# Mutations at the interface between an antibody Fv and a Streptomyces recombinase family protein

The surface covered by this antibody Fv lies on a recombinase family protein from the Streptomyces violaceusniger group. It consists mainly of two helical patches rich in aromatic and aliphatic side chains, together with a stretch near the C-terminus that offers backbone groups for hydrogen bonding.

Target sequence: MTDDAPAFVFIYDREFADDAESSESRISACREYARLMGWEVAGQWVEPQGSGNRLNWRGMAAAMAHQGNGRKAICLVSGWDRISIDPQEWVALRRLVHRAGGMCWSVDTASSVS

Starting Fv: VH: EVQLQQSGPELVKPGASVKMSCKASGYIFVVRQMHWVKQKPGQGLEWIGYIYLLLGKTKYNEKFKGKATLTSDKSSSTAYMELSSLTSEDSAVYYCARDNNMEYWGQGTLVTVSA VL: DIVMTQSPATLSVTPGDRVSLSCRASQSIVDFLHWYRQKSHESPRLLIKYADKLASGIPSRFSGSGSGSDFTLSINSVEPEDVGVYYCQNSLYNSLTFGSGTKLEIK

Co-folded model of the target and the binder:
Amino acid sequence: MTDDAPAFVFIYDREFADDAESSESRISACREYARLMGWEVAGQWVEPQGSGNRLNWRGMAAAMAHQGNGRKAICLVSGWDRISIDPQEWVALRRLVHRAGGMCWSVDTASSVS
Amino acid sequence: EVQLQQSGPELVKPGASVKMSCKASGYIFVVRQMHWVKQKPGQGLEWIGYIYLLLGKTKYNEKFKGKATLTSDKSSSTAYMELSSLTSEDSAVYYCARDNNMEYWGQGTLVTVSA
Amino acid sequence: DIVMTQSPATLSVTPGDRVSLSCRASQSIVDFLHWYRQKSHESPRLLIKYADKLASGIPSRFSGSGSGSDFTLSINSVEPEDVGVYYCQNSLYNSLTFGSGTKLEIK
Repeated sequence: MTDDAPAFVFIYDREFADDAESSESRISACREYARLMGWEVAGQWVEPQGSGNRLNWRGMAAAMAHQGNGRKAICLVSGWDRISIDPQEWVALRRLVHRAGGMCWSVDTASSVS
Repeated sequence: EVQLQQSGPELVKPGASVKMSCKASGYIFVVRQMHWVKQKPGQGLEWIGYIYLLLGKTKYNEKFKGKATLTSDKSSSTAYMELSSLTSEDSAVYYCARDNNMEYWGQGTLVTVSA
Repeated sequence: DIVMTQSPATLSVTPGDRVSLSCRASQSIVDFLHWYRQKSHESPRLLIKYADKLASGIPSRFSGSGSGSDFTLSINSVEPEDVGVYYCQNSLYNSLTFGSGTKLEIK
């Protein structure tokens, strides 16, 4: 499957008070996934607990836009819930990544969405 | 090319167990989920569960806990499902499918439980 | 469990008709909704993923819409090969549920 082509990965995580796993554990899963796929990791962005303004999401999207070099750019999360389960927010956040030339990928579901 | 090749049909007696396989090719097995789906003759699709080697996760539909056991073998890129204590209600086609948006499906394994 | 309700149960159409198939979730599933067609004696085939994204190799006459709890699959001009059973499927939280299916028939 050509979805396994080389990619440049921007890891995103968002912390909640009652998370079963630590942010460190979720990010480690993303790094291992990228390693197995042969993807280069550009960095990690973590939304701290209680943050509602998504400064790190916006920072990640800006980094994606400036680091394009013909490779597929991937926002990699441990699960879709790290992005959002609110329909309007989900669409808005994905749009930022799409405009930056990227797509979203979830380790937990092993799947991507544009 | 992604392919999922399932083992052949099984004719089994009530009370026995059966283990079927789903051999994957064309992708990195450990970084994808393998799901299993039941379809009784003339009926709809019913999700059984998945196995995911990267995260060490196995998850089951509550209805199939105790009935189905999911395992896999990384070196052969093969997922397995074992059904125990078979009854006529277990007679169905069983599919494997990759990931939770199931773009790739095996051809199905027919299990017939006959007294 | 999230219950997926499909309607109608059976739909009889003439080739060339525009049709719409309904799928409703018992609670919001955002856009974690996928559509499949199963032809007789075949494995299901993914048509639409994430409510409105056309799967690879699927003809453009297929489209999907909706979010939250109400979803629609549309076929803008039915062809004879579209006969089969159509299923919607929720994937929220990696706990998958299929609808009961809509059987599409040609008259």

Residues are numbered sequentially along each chain. At the start, the heavy chain covers target Y33, L36 and M37 and follows target V107 to A110, while the light chain covers target W80, W90 and R94. All structures and effects on binding described here are computed predictions, not measurements. Each variant is made from and compared with the reference, meaning the best design so far.

## Heavy-chain Y52K and K57D

In CDR-H2, heavy-chain Y52 hydrogen-bonds to the backbone of target V107 and rests against V107 and D108, while heavy-chain K57 forms a salt bridge with D108. With lysine and aspartate in their places, the variant is expected to be a much weaker binder. It cannot be placed reliably on the target. Losing the ring and bringing an acid near target D108 could both contribute.

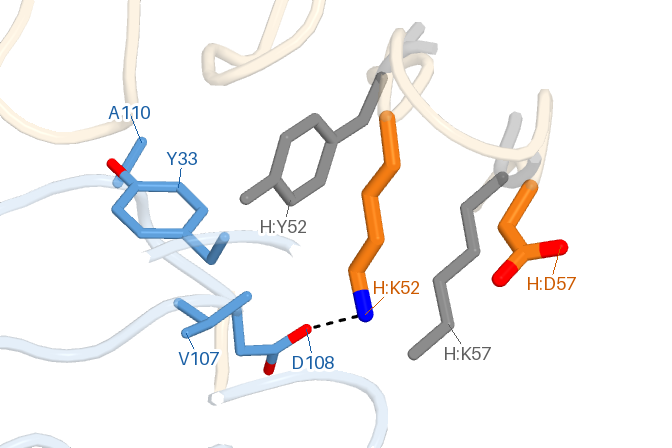
Heavy-chain Y52K and K57D, with old side chains in gray, new ones in orange and target Y33, V107, D108 and A110 in blue. Each close-up shows one of several predicted models, with close polar atoms joined by dashes; the discussion ignores those that don't recur across predictions.

## Heavy-chain V31W with light-chain V30F and F32L

Heavy-chain V31 sits against target Y33, L36 and M37. Light-chain V30 touches target I85, P87 and W90, and light-chain F32 touches W80 and W90. Mutating all three is expected to give a much weaker binder, for which no dependable binding geometry emerges. The new rings may crowd sites that suit valine, and leucine may cover the tryptophans poorly.

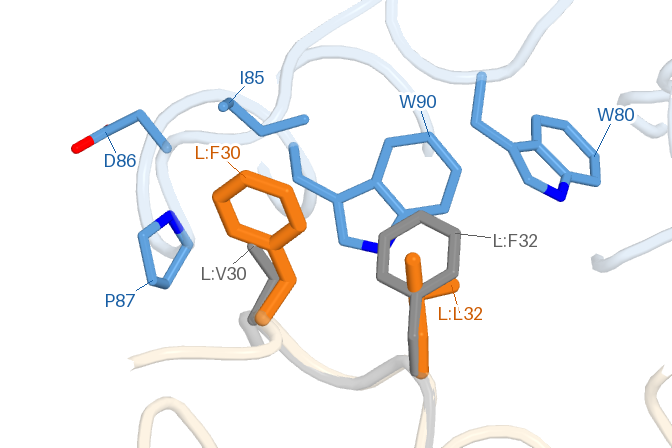
Light-chain V30F and F32L, superimposed on the earlier design's pose, near target W80, I85, P87 and W90.

## Heavy-chain D99N

Heavy-chain D99 in CDR-H3 lies against target A110. The asparagine variant is expected to be a stronger binder and becomes the reference. N99 keeps the contact and adds a hydrogen bond to the A110 backbone, although light-chain V30 leaves target W90. The likely advantage is that an amide can donate a hydrogen bond and costs less to bury than a carboxylate.

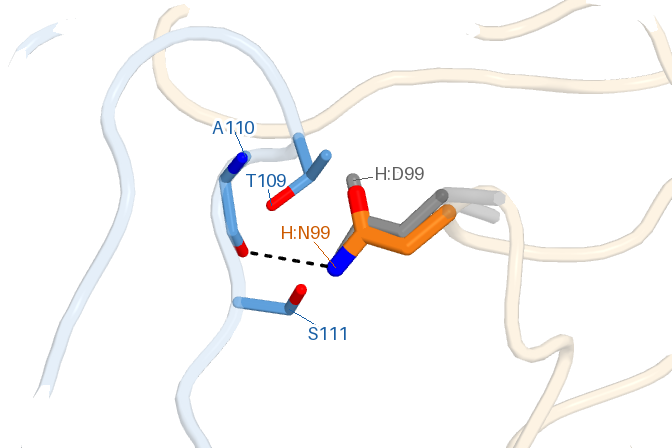
Heavy-chain D99N beside target T109, A110 and S111.

## Heavy-chain I28V and N101R with light-chain Y50G

Heavy-chain I28 contacts target M37, and heavy-chain N101 grazes target S111. Light-chain Y50 hydrogen-bonds to target W80 and lies against W80 and V113. The combined variant is expected to be a weaker binder. Heavy-chain R101 bonds to the backbone of target S112, but heavy-chain V28 only brushes target L36 and light-chain G50 has no lasting contact. The lost packing probably outweighs the new bond.

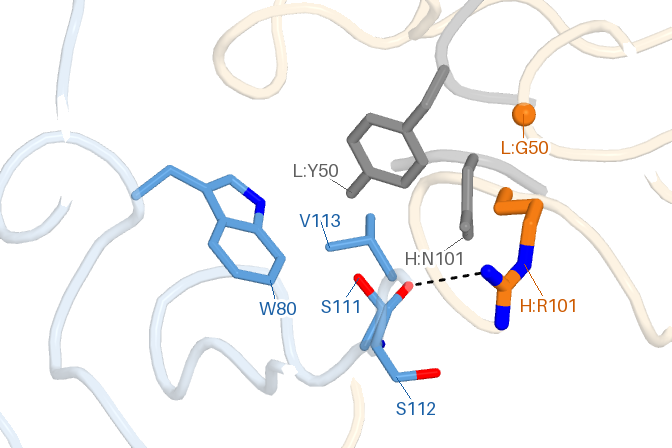
Light-chain Y50G and heavy-chain N101R with target W80, S111, S112 and V113.

## Heavy-chain L53H

Heavy-chain L53 in CDR-H2 makes no persistent contact with the target. With histidine here, the Fv is expected to be a weaker binder. Histidine also stays off the target, and heavy-chain R32 gains a salt bridge with target D4, so the contacts do not explain the result.

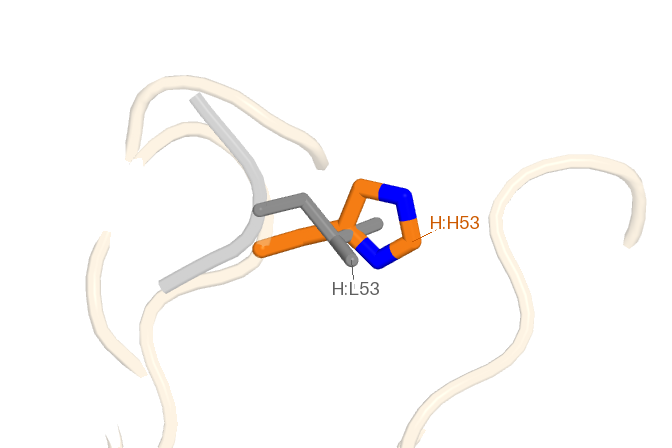
Heavy-chain L53H, with no target residue near enough to draw.

## Heavy-chain L54F and N100Q

Heavy-chain L54 touches target Y33, and heavy-chain N100 touches target T109. The double variant is expected to be a stronger binder, and both mutations are carried forward. Q100 retains the T109 contact, whereas F54 spreads across target E32, Y33, L36 and V107. The broader reach of the ring suggests better packing, although this variant alone cannot separate the two mutations.

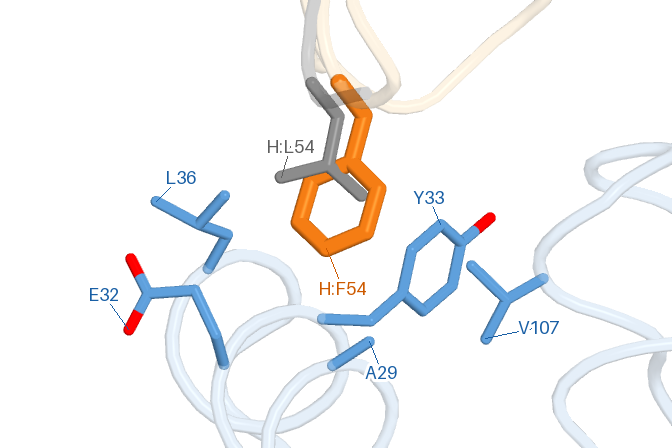
Heavy-chain L54F among target A29, E32, Y33, L36 and V107.

## Light-chain N94G

Light-chain N94 in CDR-L3 hydrogen-bonds to target D108. The glycine variant is expected to be a comparable binder, and the reference stays as it is. The hydrogen bond disappears, as does the salt bridge from heavy-chain K57 to D108. These interactions seem to add little, perhaps because water can replace them.

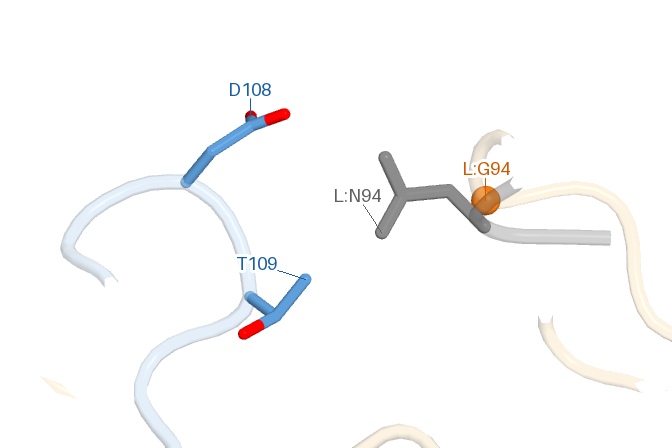
Light-chain N94G next to target D108 and T109.

## Heavy-chain Y52F and R98Y with light-chain F32L

Heavy-chain Y52 bonds to the backbone of target V107 and touches V107, D108 and A110. Heavy-chain R98 pairs with target D3, and light-chain F32 meets target W80 and W90. A much weaker binder is expected when all three are replaced, and its position on the target is uncertain. The loss of a hydroxyl, a positive charge or an aromatic ring could be responsible.

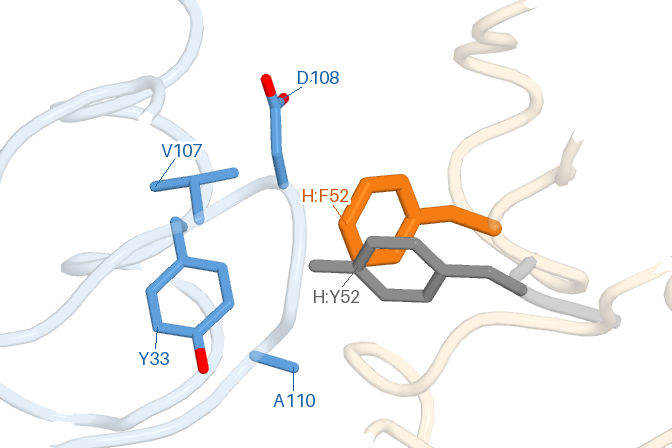
Heavy-chain Y52F with target Y33, V107, D108 and A110.

## Heavy-chain Y52M and R98Q with light-chain F32V

The same three residues, which engage target V107, D3 and the tryptophan pair respectively, now become methionine, glutamine and valine. This variant is expected to be a far weaker binder. Heavy-chain M52 touches target V107 and D108 without the backbone bond, heavy-chain Q98 loses the salt bridge, and light-chain V32 reaches only target W90. Light-chain N94 also releases target D108. New packing by heavy-chain F54 and light-chain Y93 apparently cannot compensate.

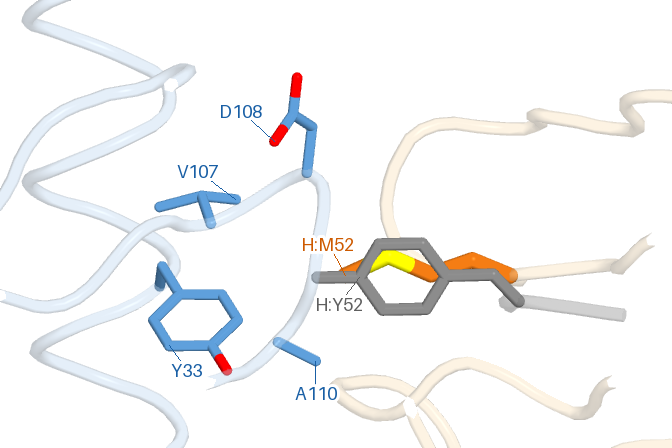
Heavy-chain Y52M with target Y33, V107, D108 and A110.

## Heavy-chain V31F and Q33I

Besides its nonpolar contacts, heavy-chain V31 makes a backbone hydrogen bond to target Y33. Heavy-chain Q33 bonds to the backbone of target D108 and touches T109. Together, the mutations are expected to make a much weaker binder. F31 still meets target L36 and M37, and I33 meets T109, but both hydrogen bonds vanish. Other contacts shift, with heavy-chain I28 leaving target M37, which suggests that CDR-H1 sits less well.

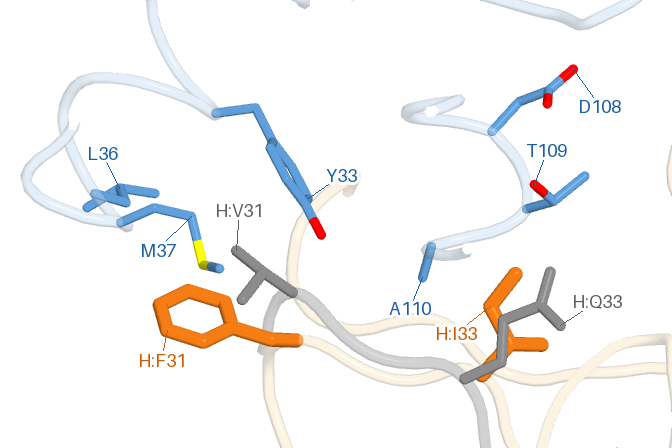
Heavy-chain V31F and Q33I with target Y33, L36, M37, D108, T109 and A110.

## Heavy-chain M102A

Heavy-chain M102 in CDR-H3 has no stable contact with the target. Shortened to alanine, it is expected to give neither a stronger nor a weaker binder, and the mutation is not kept. Heavy-chain I28 gains a contact with target D4, but A102 remains uninvolved, which probably explains the tolerance.

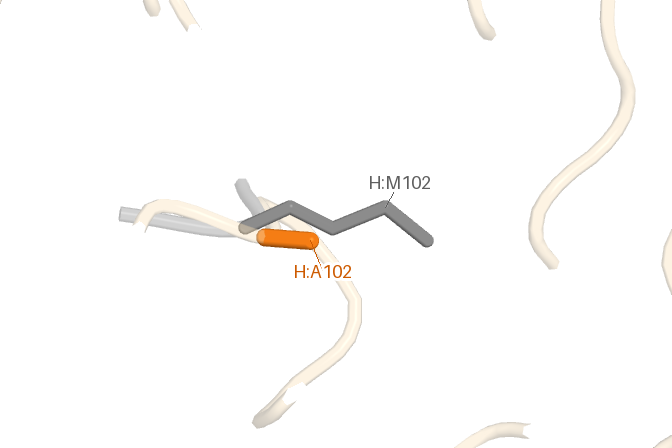
Heavy-chain M102A, with no target residue within drawing range.

## Heavy-chain F54L

Heavy-chain F54, which covers target E32, Y33, L36 and V107, reverts to leucine. The result is expected to be a weaker binder. L54 touches only target Y33, although heavy-chain L55 picks up V107. Because heavy-chain Q100 is still present, this variant isolates a benefit of phenylalanine, most likely its wider packing.

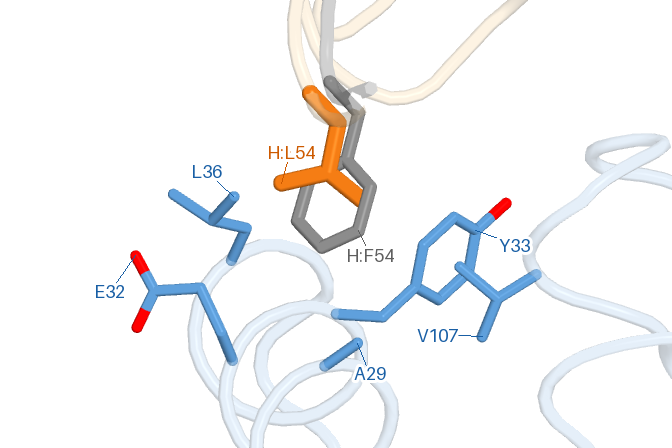
Heavy-chain F54L among target A29, E32, Y33, L36 and V107.

## Heavy-chain V31I

This mutation adds one carbon to heavy-chain V31 where it meets target Y33, L36 and M37. The variant is expected to be a weaker binder. Isoleucine keeps the same partners and the backbone hydrogen bond, so the contacts offer no explanation, though the site may be too tight for it.

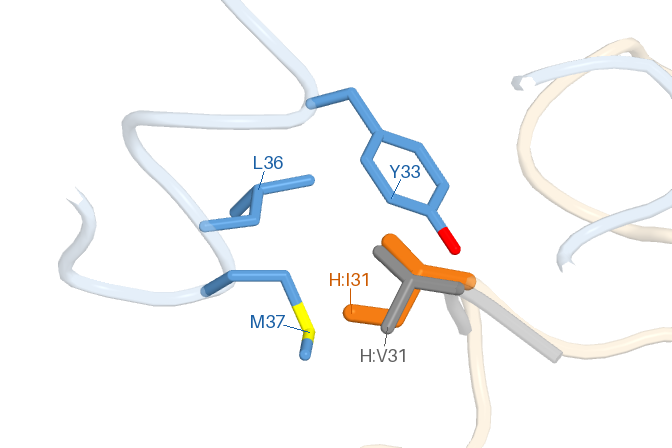
Heavy-chain V31I against target Y33, L36 and M37.

## Light-chain K53Q, L92Y and L96I

Light-chain K53 in CDR-L2 places a positive charge near target R94, while light-chain L92 and L96 have no sustained target contact. This variant is expected to be a stronger binder, and all three mutations enter the reference. Q53 lies against target S114 and bonds to its backbone, whereas Y92 and I96 remain unengaged. Heavy-chain K57 and light-chain N94 lose their bonds to target D108. Relief of charge repulsion and the new backbone bond are plausible causes, but K53Q is not tested alone.

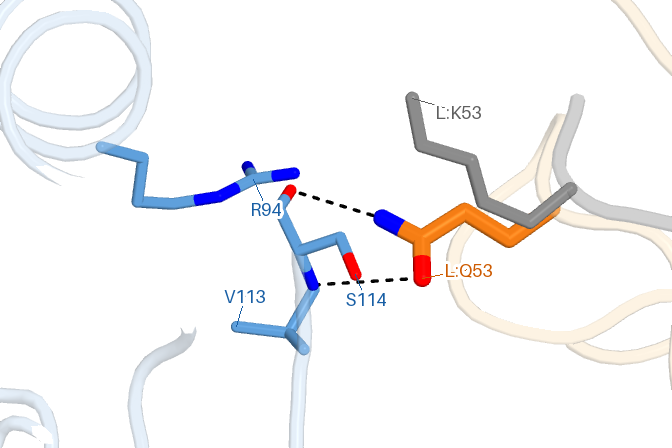
Light-chain K53Q near target R94, V113 and S114.

## Heavy-chain V31R with light-chain D31T and F32Y

Heavy-chain V31 occupies the patch of target Y33, L36 and M37. Light-chain D31 hydrogen-bonds to target W90 and pairs with R94, and light-chain F32 spans target W80 and W90. The triple variant is expected to be a much weaker binder. Heavy-chain R31 gains a bond to the target L36 backbone but stops packing against Y33. Light-chain T31 only skims target W90 and R94, and light-chain Y32 retains W80 alone. Losing the salt bridge and aromatic contacts probably outweighs new packing by light-chain V30 and Y50.

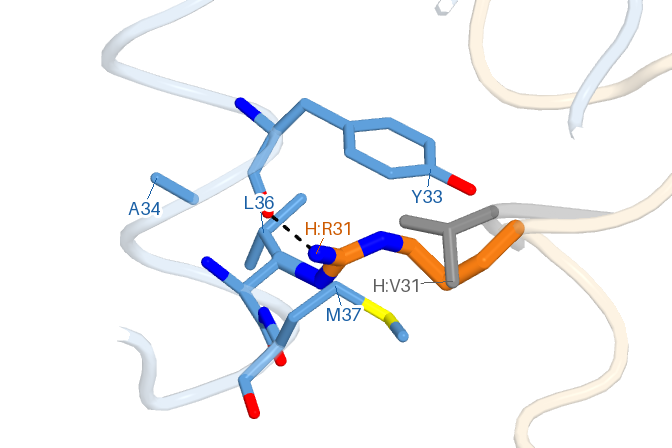
Heavy-chain V31R with target Y33, A34, L36 and M37.

## Heavy-chain Q33Y

Heavy-chain Q33 bonds to the backbone of target D108 and rests on T109. With tyrosine here, a much weaker binder is expected. The new residue keeps the bond and touches target D108, T109 and A110, but heavy-chain Y52 loses its packing against target V107, and heavy-chain F54 leaves target A29. The ring may therefore make its contacts by displacing CDR-H2.

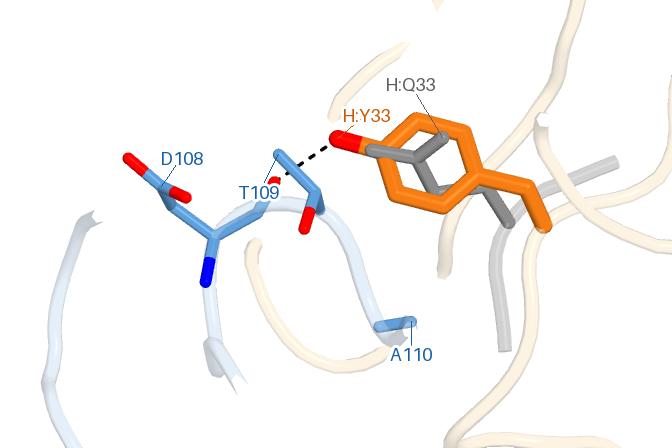
Heavy-chain Q33Y beside target D108, T109 and A110.

## Heavy-chain G26L and I28V with light-chain D31N

Heavy-chain G26 lightly contacts target D3 and D4, heavy-chain I28 meets target M37, and light-chain D31 engages target W90 and R94. The variant is expected to be a far weaker binder and has no well-defined placement. Removing the charge opposite R94, trimming the M37 contact and replacing a flexible glycine are all possible causes.

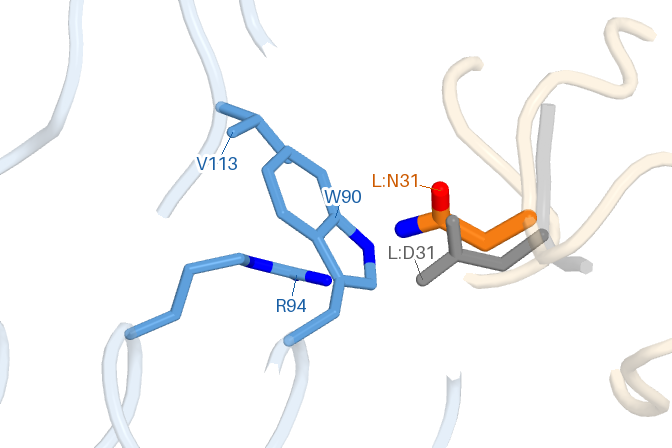
Light-chain D31N, superimposed on the earlier design's pose, near target W90, R94 and V113.

## The resulting Fv and the preferences of the target

The best design carries heavy-chain L54F, D99N and N100Q with light-chain K53Q, L92Y and L96I. It is expected to be a much stronger binder than the starting Fv, and its interface is modelled with confidence.

Final Fv: VH: EVQLQQSGPELVKPGASVKMSCKASGYIFVVRQMHWVKQKPGQGLEWIGYIYLFLGKTKYNEKFKGKATLTSDKSSSTAYMELSSLTSEDSAVYYCARNQNMEYWGQGTLVTVSA VL: DIVMTQSPATLSVTPGDRVSLSCRASQSIVDFLHWYRQKSHESPRLLIKYADQLASGIPSRFSGSGSGSDFTLSINSVEPEDVGVYYCQNSYYNSITFGSGTKLEIK

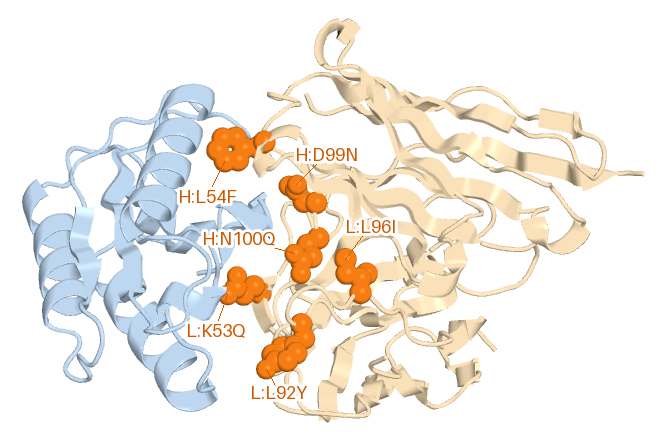
The final complex, with the target in pale blue, the binder in pale orange and side chains that differ from the start as orange spheres.

On the helical patch around target Y33, the predictions favor a broad aromatic ring at heavy-chain 54 and a compact valine at heavy-chain 31. Along target V107 to A110, they favor neutral side chains that hydrogen-bond to backbone: heavy-chain N99, Q33 and Y52. Single mutations support the choices at 31, 33, 54 and 99, whereas the case for Y52 rests on combined mutations.

With that same caveat, the predictions favor aromatic light-chain F32 and Y50 near the target tryptophans, heavy-chain I28 against target M37, and complementary charges, with light-chain D31 opposite target R94 and heavy-chain R98 opposite target D3. A neutral amide at light-chain 53 also appears preferable to lysine.

The bonds from heavy-chain K57 and light-chain N94 to target D108 seem dispensable. The changes to avoid, according to these predictions, are extra bulk at heavy-chain 31 or 33, histidine at heavy-chain 53, removal of the interfacial aromatic rings, and probably a positive charge beside target R94.